Engineer: An arginine sits in a target loop, flanked by glycine-containing backbone and close to a patch of aromatic side chains. The protein is a fungal glucosamine 6-phosphate N-acetyltransferase, and the design is an 81-residue minibinder.

Target: MSTISLPSELTSALPSGYGIRRLQKTDKADFLAVLSVLTTVGDIPDPAWNDRFEYIAKNEDTYTILCITDEAGQVCATGSLIVERKFIRNCGLVGHIEDIAVAKDKQGKRLGLRMIQALDHIAEQAGCYKSILDCSESNKGFYEKCGFKFAGVEMAHYYSK

Starting binder: SFDFTGMTAKEAEDMFLEVLHDQGSAHDALIVISSDSEALIRALAAWIAEKYGKKASLAFGRSVKNGRRVNDLFIRIKADR

This is the structural model for those sequences.
Amino acid sequence: MSTISLPSELTSALPSGYGIRRLQKTDKADFLAVLSVLTTVGDIPDPAWNDRFEYIAKNEDTYTILCITDEAGQVCATGSLIVERKFIRNCGLVGHIEDIAVAKDKQGKRLGLRMIQALDHIAEQAGCYKSILDCSESNKGFYEKCGFKFAGVEMAHYYSK
Amino acid sequence: SFDFTGMTAKEAEDMFLEVLHDQGSAHDALIVISSDSEALIRALAAWIAEKYGKKASLAFGRSVKNGRRVNDLFIRIKADR
Repeated sequence: MSTISLPSELTSALPSGYGIRRLQKTDKADFLAVLSVLTTVGDIPDPAWNDRFEYIAKNEDTYTILCITDEAGQVCATGSLIVERKFIRNCGLVGHIEDIAVAKDKQGKRLGLRMIQALDHIAEQAGCYKSILDCSESNKGFYEKCGFKFAGVEMAHYYSK
Repeated sequence: SFDFTGMTAKEAEDMFLEVLHDQGSAHDALIVISSDSEALIRALAAWIAEKYGKKASLAFGRSVKNGRRVNDLFIRIKADR
């Protein structure tokens, strides 16, 4: 997977000793632990992890998964960007921000904010004409401060119980 | 808990939104905020109550942290599901 390029002011805004990078195959345990803040992740056997990771790695024009690391190098926040290719807007691109999670013991350090800013920057640099996300009503204010505006509602159809 | 001592009201509002976001939305958020300023705690509580309405449950307390008296705000924000 290639390296990412972020503005120095964004990386300097992280707490001292913290870093931000792409997800690595060896991050399985730390990454899944952080992700579990959002919802049930379940037990993912190594073959399933490897297959999904390799798919994402082969498609890095579409998928970007970032990790923020603490001063010990432990993954403590995650976030994903999906770049959607469309025909609308002269074969335009739309960034989709998904799965922002911050480890419980690292909350209140602005890591969620820095993750949003990093993914939004990557979407802009990729040539996306907008970034979009879905959020709870409770988080609307947070995303408005991040520069997002209300754009519609999410409708979901779940195919099993 | 989160220490908001020294923040302006605007800074406290912004940090609360960030903390709430980091909690995730799968479960009710349970947040404790502390400050040596009772005025700040009261202002933040009023702002949260206005912004979140019935989704917010608030309680006040006092404690001693690092040898200093602080005012605590206990906050529960109901999850959407």

How do they meet?

Analyst: All structures and binding effects here are computed predictions, not laboratory measurements. The binder's first helix lies across that arginine, R110, and the target's F142, Y143 and K145. Each mutant is compared with the template, the best design so far, and mutations are always in the binder.

Engineer: What happens to binding if we go with E18V and D80W?

Analyst: It is predicted to get much weaker. In the first helix, valine still touches target R110 and F142 but gives up the R110 salt bridge and the L113 contact. In the binder's tail, tryptophan rests against target S136, and the hydrogen bond to the E137 backbone disappears. Either mutation could be responsible.

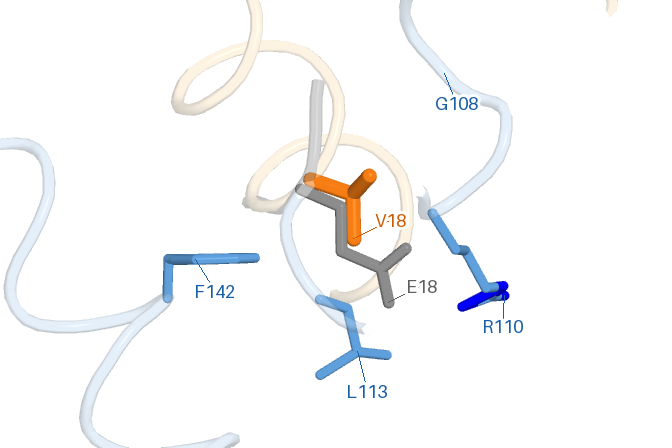
E18V beside target R110, L113 and F142, with the old side chain gray, the new one orange and target residues blue. Dashes in these pictures mark polar contacts in a single prediction; the text goes by what most predictions agree on, which may be fewer bonds.

Engineer: What's the effect of E18F on binding?

Analyst: Negative, and strongly so in the prediction. Glutamate pairs with target R110, whereas this mutant has no reliable placement. Lost charge and added bulk are both plausible causes.

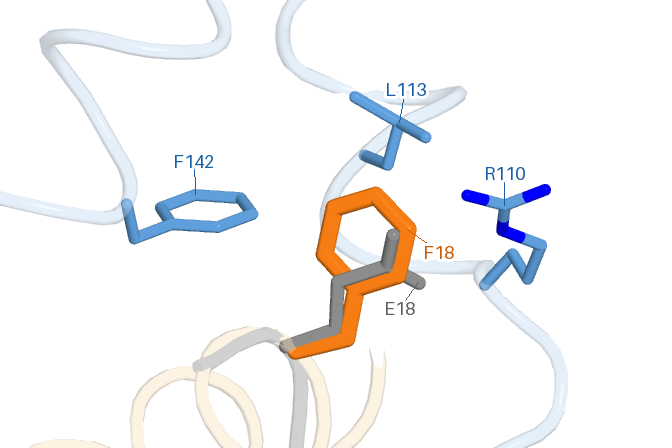
E18F laid onto the template's pose, near target R110, L113 and F142.

Engineer: Does D22L weaken binding?

Analyst: Yes, predicted binding falls sharply. D22, in the first helix, contacts target V102 and Q107, with a backbone hydrogen bond to Q107. The leucine mutant cannot be docked with confidence, which suggests that this loop needs a polar partner.

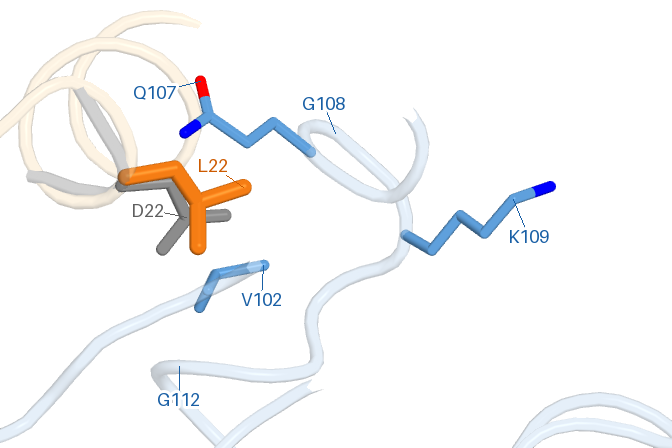
D22L overlaid on the template's pose, near target V102, Q107 and G108.

Engineer: What happens with E18D?

Analyst: Predicted binding improves. Aspartate loses target L113 but keeps F142 and forms salt bridges with both R110 and K145. Binder D14 also gains a bridge to R110, so the shorter acid seems to suit this pair of positive charges. This mutant becomes the template.

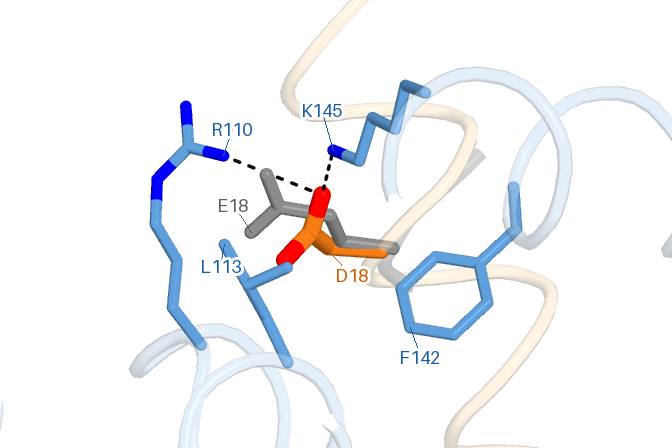
E18D with target R110, L113, F142 and K145.

Engineer: What's the effect of L20M?

Analyst: Negative, as modelled. Leucine in the first helix sits against target S138, while the more flexible methionine only grazes S138 and N139. Binder D80 gains hydrogen bonds to S138, but binder Y52 loses its own. Looser packing may explain the decline.

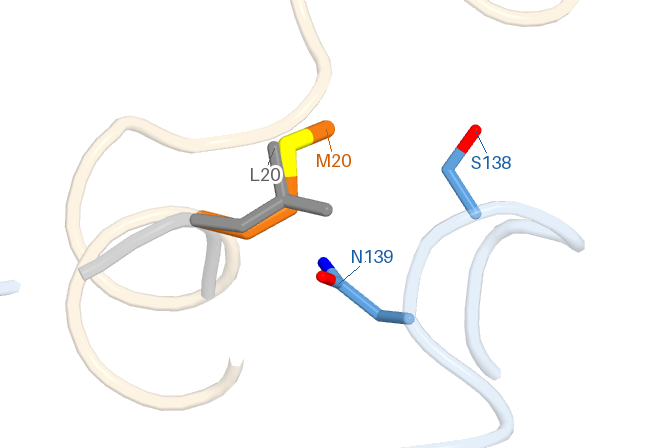
L20M beside target S138 and N139.

Engineer: Does M15E weaken binding?

Analyst: Yes, it is predicted to. This first-helix position trades packing against target R110 for a salt bridge with it. An exposed ion pair competes with water and may be worth less than methionine's nonpolar contact.

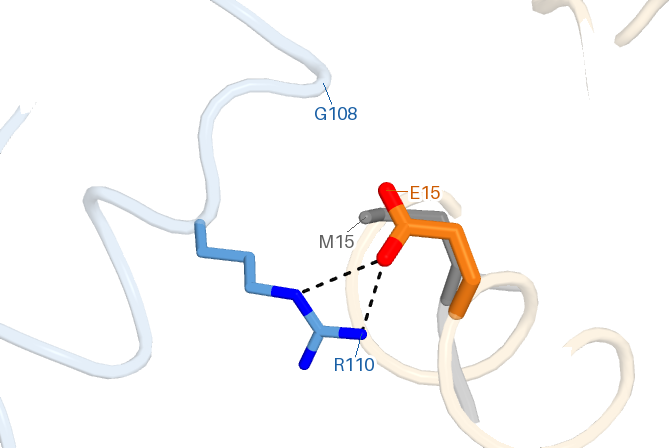
M15E beside target G108 and R110.

Engineer: What happens if we combine F2M and I77Y?

Analyst: Computed binding gets far weaker. In the template, F2 in the opening loop lies against target G108, and I77 in the third strand just brushes S138. The mutant has no dependable pose, so its contacts cannot tell us which mutation matters.

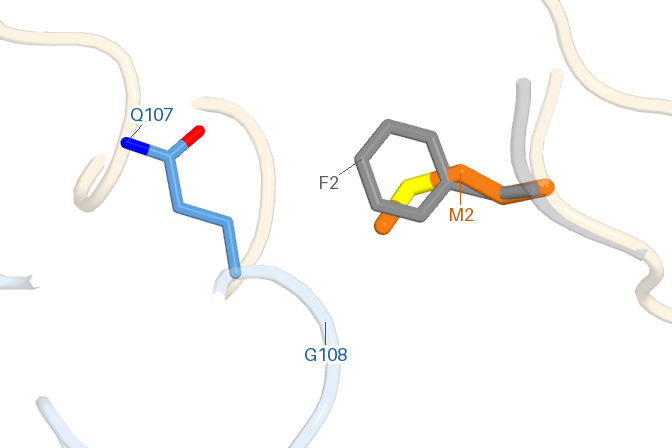
F2M near target Q107 and G108.

Engineer: What's the effect of M15E together with D80R?

Analyst: Strongly negative, by prediction. E15 again bridges to target R110, while arginine in the tail loses D80's contact with target S136 and its hydrogen bond to the E137 backbone. Binder D22 gains a bond to the target's G112 backbone. Since M15E alone costs less, D80R probably adds to the damage.

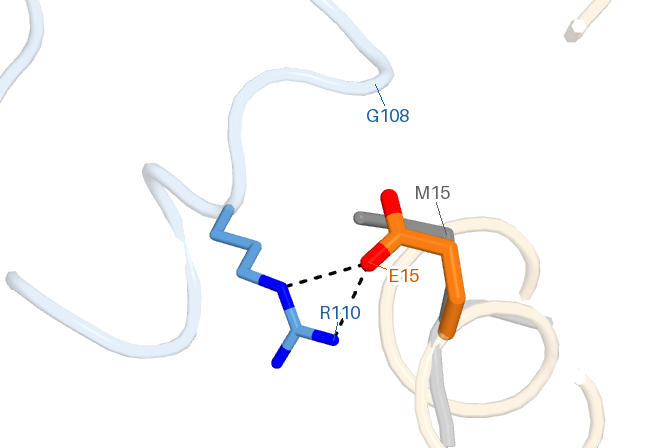
M15E in the double mutant, with target G108 and R110.

Engineer: Does D22E weaken binding?

Analyst: No, it is predicted to strengthen it. Glutamate keeps the contacts with target V102 and Q107 and adds hydrogen bonds to the backbone of G108, L111 and G112. Backbone NH groups are good partners for a carboxylate, and the extra methylene appears to bring them within reach. D22E joins E18D in the template.

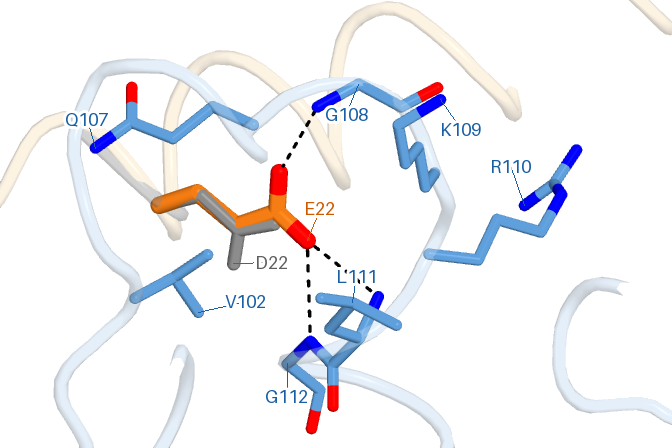
D22E with target V102 and the stretch from Q107 to G112.

Engineer: What happens if we go with D18F?

Analyst: Expected binding gets much weaker. Aspartate's salt bridges to target R110 and K145 are impossible for phenylalanine, and no convincing pose emerges. As with E18F, an aromatic ring seems a poor substitute for the acid.

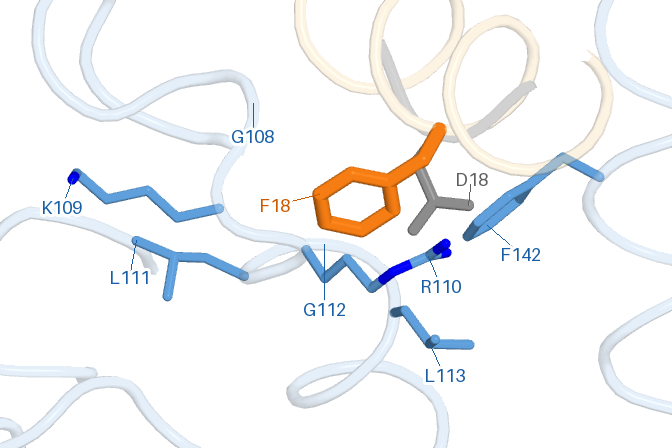
D18F laid onto the template's pose, near target R110, L113 and F142.

Engineer: And the effect of S25P?

Analyst: Negative, in the model. This loop serine only skims target S136, and proline only skims L38. Those contacts don't explain the result, though proline may restrict the loop's shape.

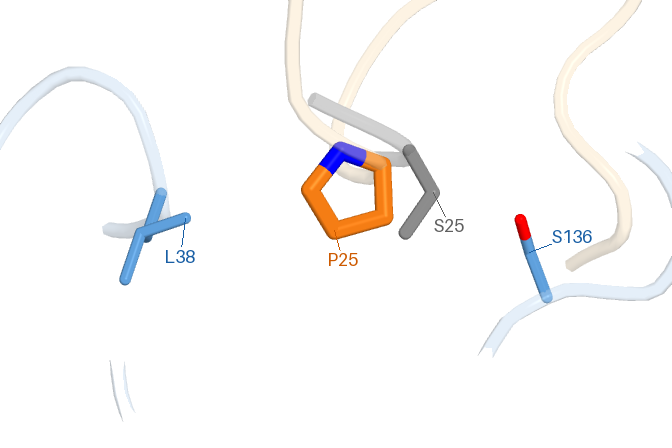
S25P with target L38 and S136.

Engineer: Do L17M and H21M together weaken binding?

Analyst: No, they strengthen predicted binding. Both lie in the first helix. M17 covers target G141 and F142, as leucine does. M21 keeps I100, N139, F142 and Y143 but loses histidine's G112 contact and its hydrogen bond to Y143. Binder Y52 and K55 also lose hydrogen bonds to target S138. Flexible, nonpolar methionines may fit this largely hydrophobic patch well enough to compensate, though neither can be credited alone. Both enter the template.

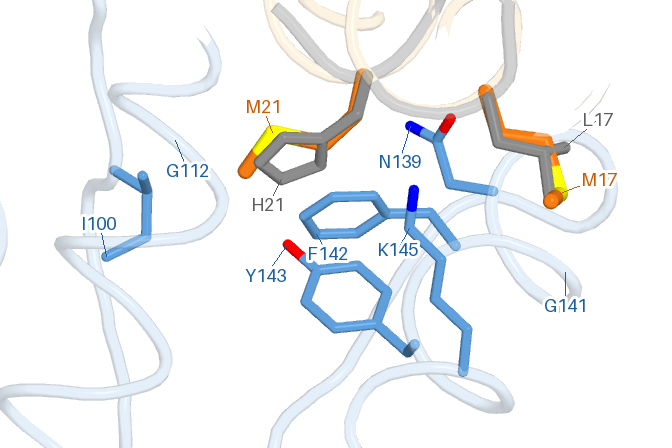
L17M and H21M with target I100, N139, G141, F142 and Y143.

Engineer: What happens with M15V and M21A?

Analyst: Modelled binding gets weaker. Valine hardly reaches target R110, and alanine retains only F142 from the patch that M21 covers. Binder D18 also stops packing against R110. Both side chains seem too short, but their separate costs are unknown.

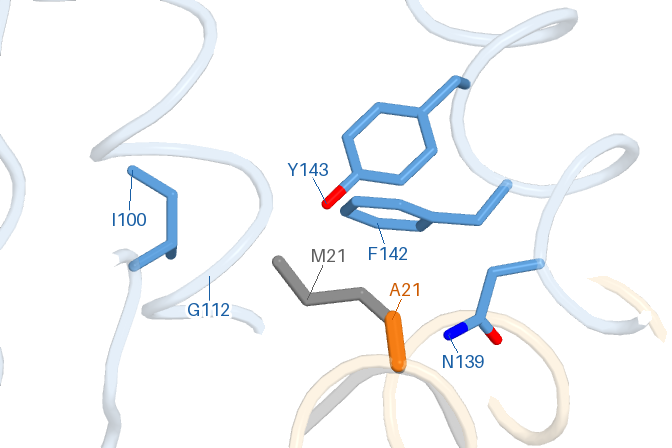
M21A with target I100, N139, F142 and Y143.

Engineer: What's the effect of M15E on this template?

Analyst: Negative again, by prediction. A salt bridge once more replaces methionine's packing against target R110, which supports the idea that nonpolar contact is worth more here.

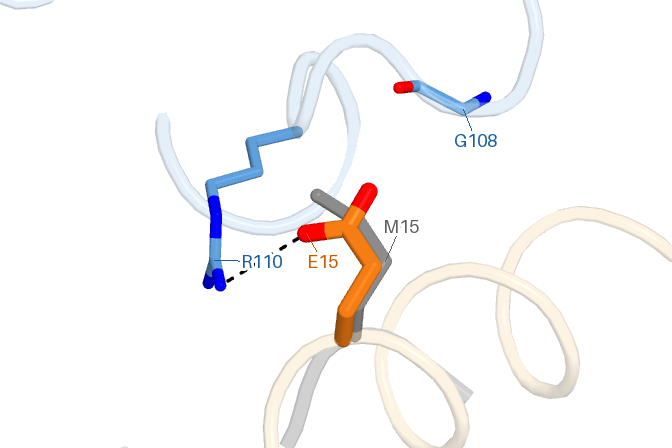
M15E near target G108 and R110.

Engineer: Do E11A and E22D weaken binding?

Analyst: Yes, they are expected to. In the first helix, A11 loses a faint contact with target R110. D22 still hydrogen-bonds to the target backbone, now at G108, K109, R110 and G112, but no longer at L111. Elsewhere, binder F2 loses target Q107, binder D14 its R110 bridge, and binder D18 its F142 contact. The shorter acid may shift the helix, although E11A could contribute too.

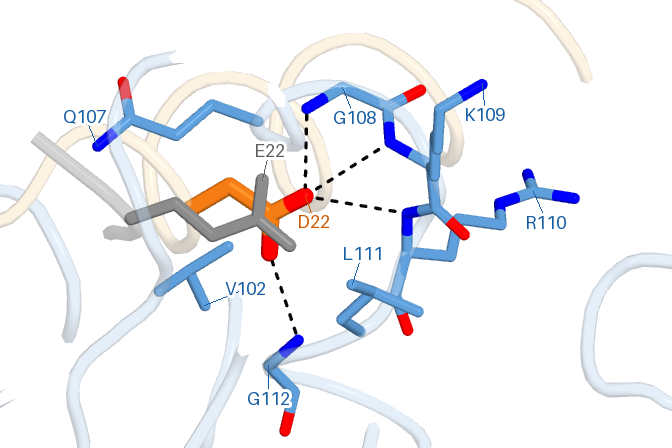
E22D with target V102 and the stretch from Q107 to G112.

Engineer: What happens if we go with D14K?

Analyst: Predicted binding gets weaker. Lysine in this first-helix position keeps the packing and backbone hydrogen bond with target K145, but the salt bridges to R110 and K145 vanish. A positive charge presumably sits poorly between them.

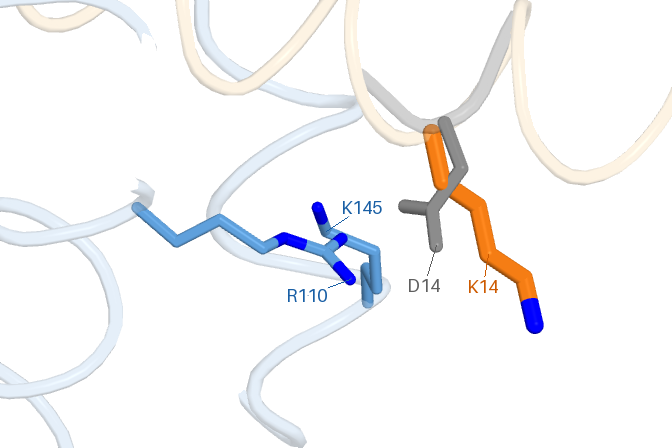
D14K with target R110 and K145.

Engineer: What's the effect of V19A?

Analyst: Negative, as computed. Valine in the first helix only brushes target G108, and alanine makes no lasting contact. Yet binder D14 loses its bridges to target R110 and K145, and binder D18 its packing against R110. Valine may help hold the helix in position.

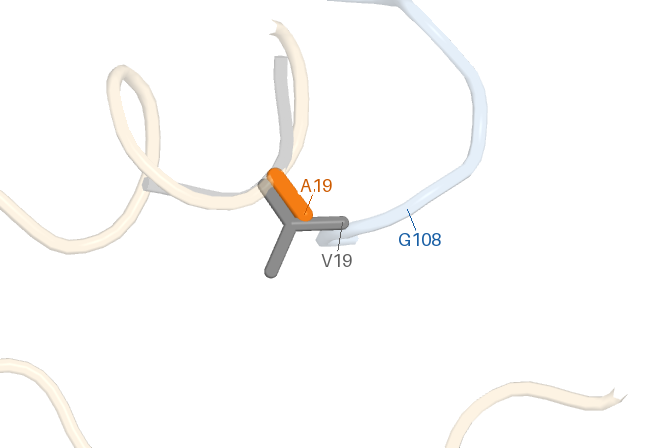
V19A near target G108.

Engineer: Which design comes out best?

Analyst: The one carrying L17M, E18D, H21M and D22E. It is predicted to bind far better than the start, and its interface is modelled with confidence.

Final binder: SFDFTGMTAKEAEDMFMDVLMEQGSAHDALIVISSDSEALIRALAAWIAEKYGKKASLAFGRSVKNGRRVNDLFIRIKADR

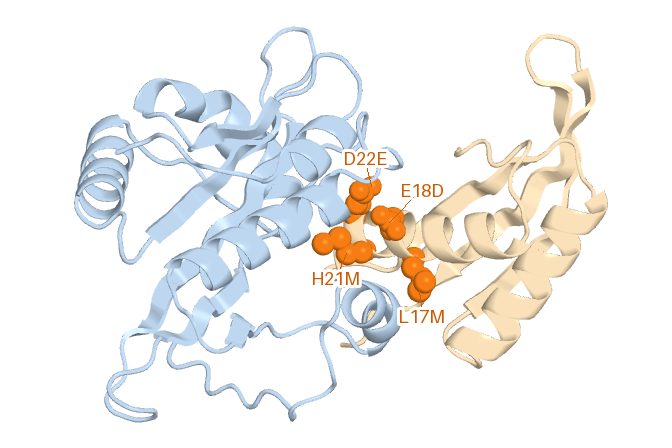
The final complex, with the target pale blue, the binder pale orange and side chains that differ from the start as orange spheres.

Engineer: So what does this target want from a binder?

Analyst: The predictions favor a helix that combines acids with flexible nonpolar side chains. Aspartates at binder positions 14 and 18 pair with target R110 and K145, and glutamate at 22 reaches the target backbone at G108, L111 and G112. Methionine at 15 lies against R110, while methionines at 17 and 21, favored as a pair, cover the patch around target F142. Binder V19, L20 and D80 appear worth keeping in support.

The predictions disfavor phenylalanine at 18, leucine at 22, lysine at 14, glutamate at 15, proline at 25, and shortening 15 and 21 together. Where an acid is favored, its length matters as well: shorter at 18 and longer at 22.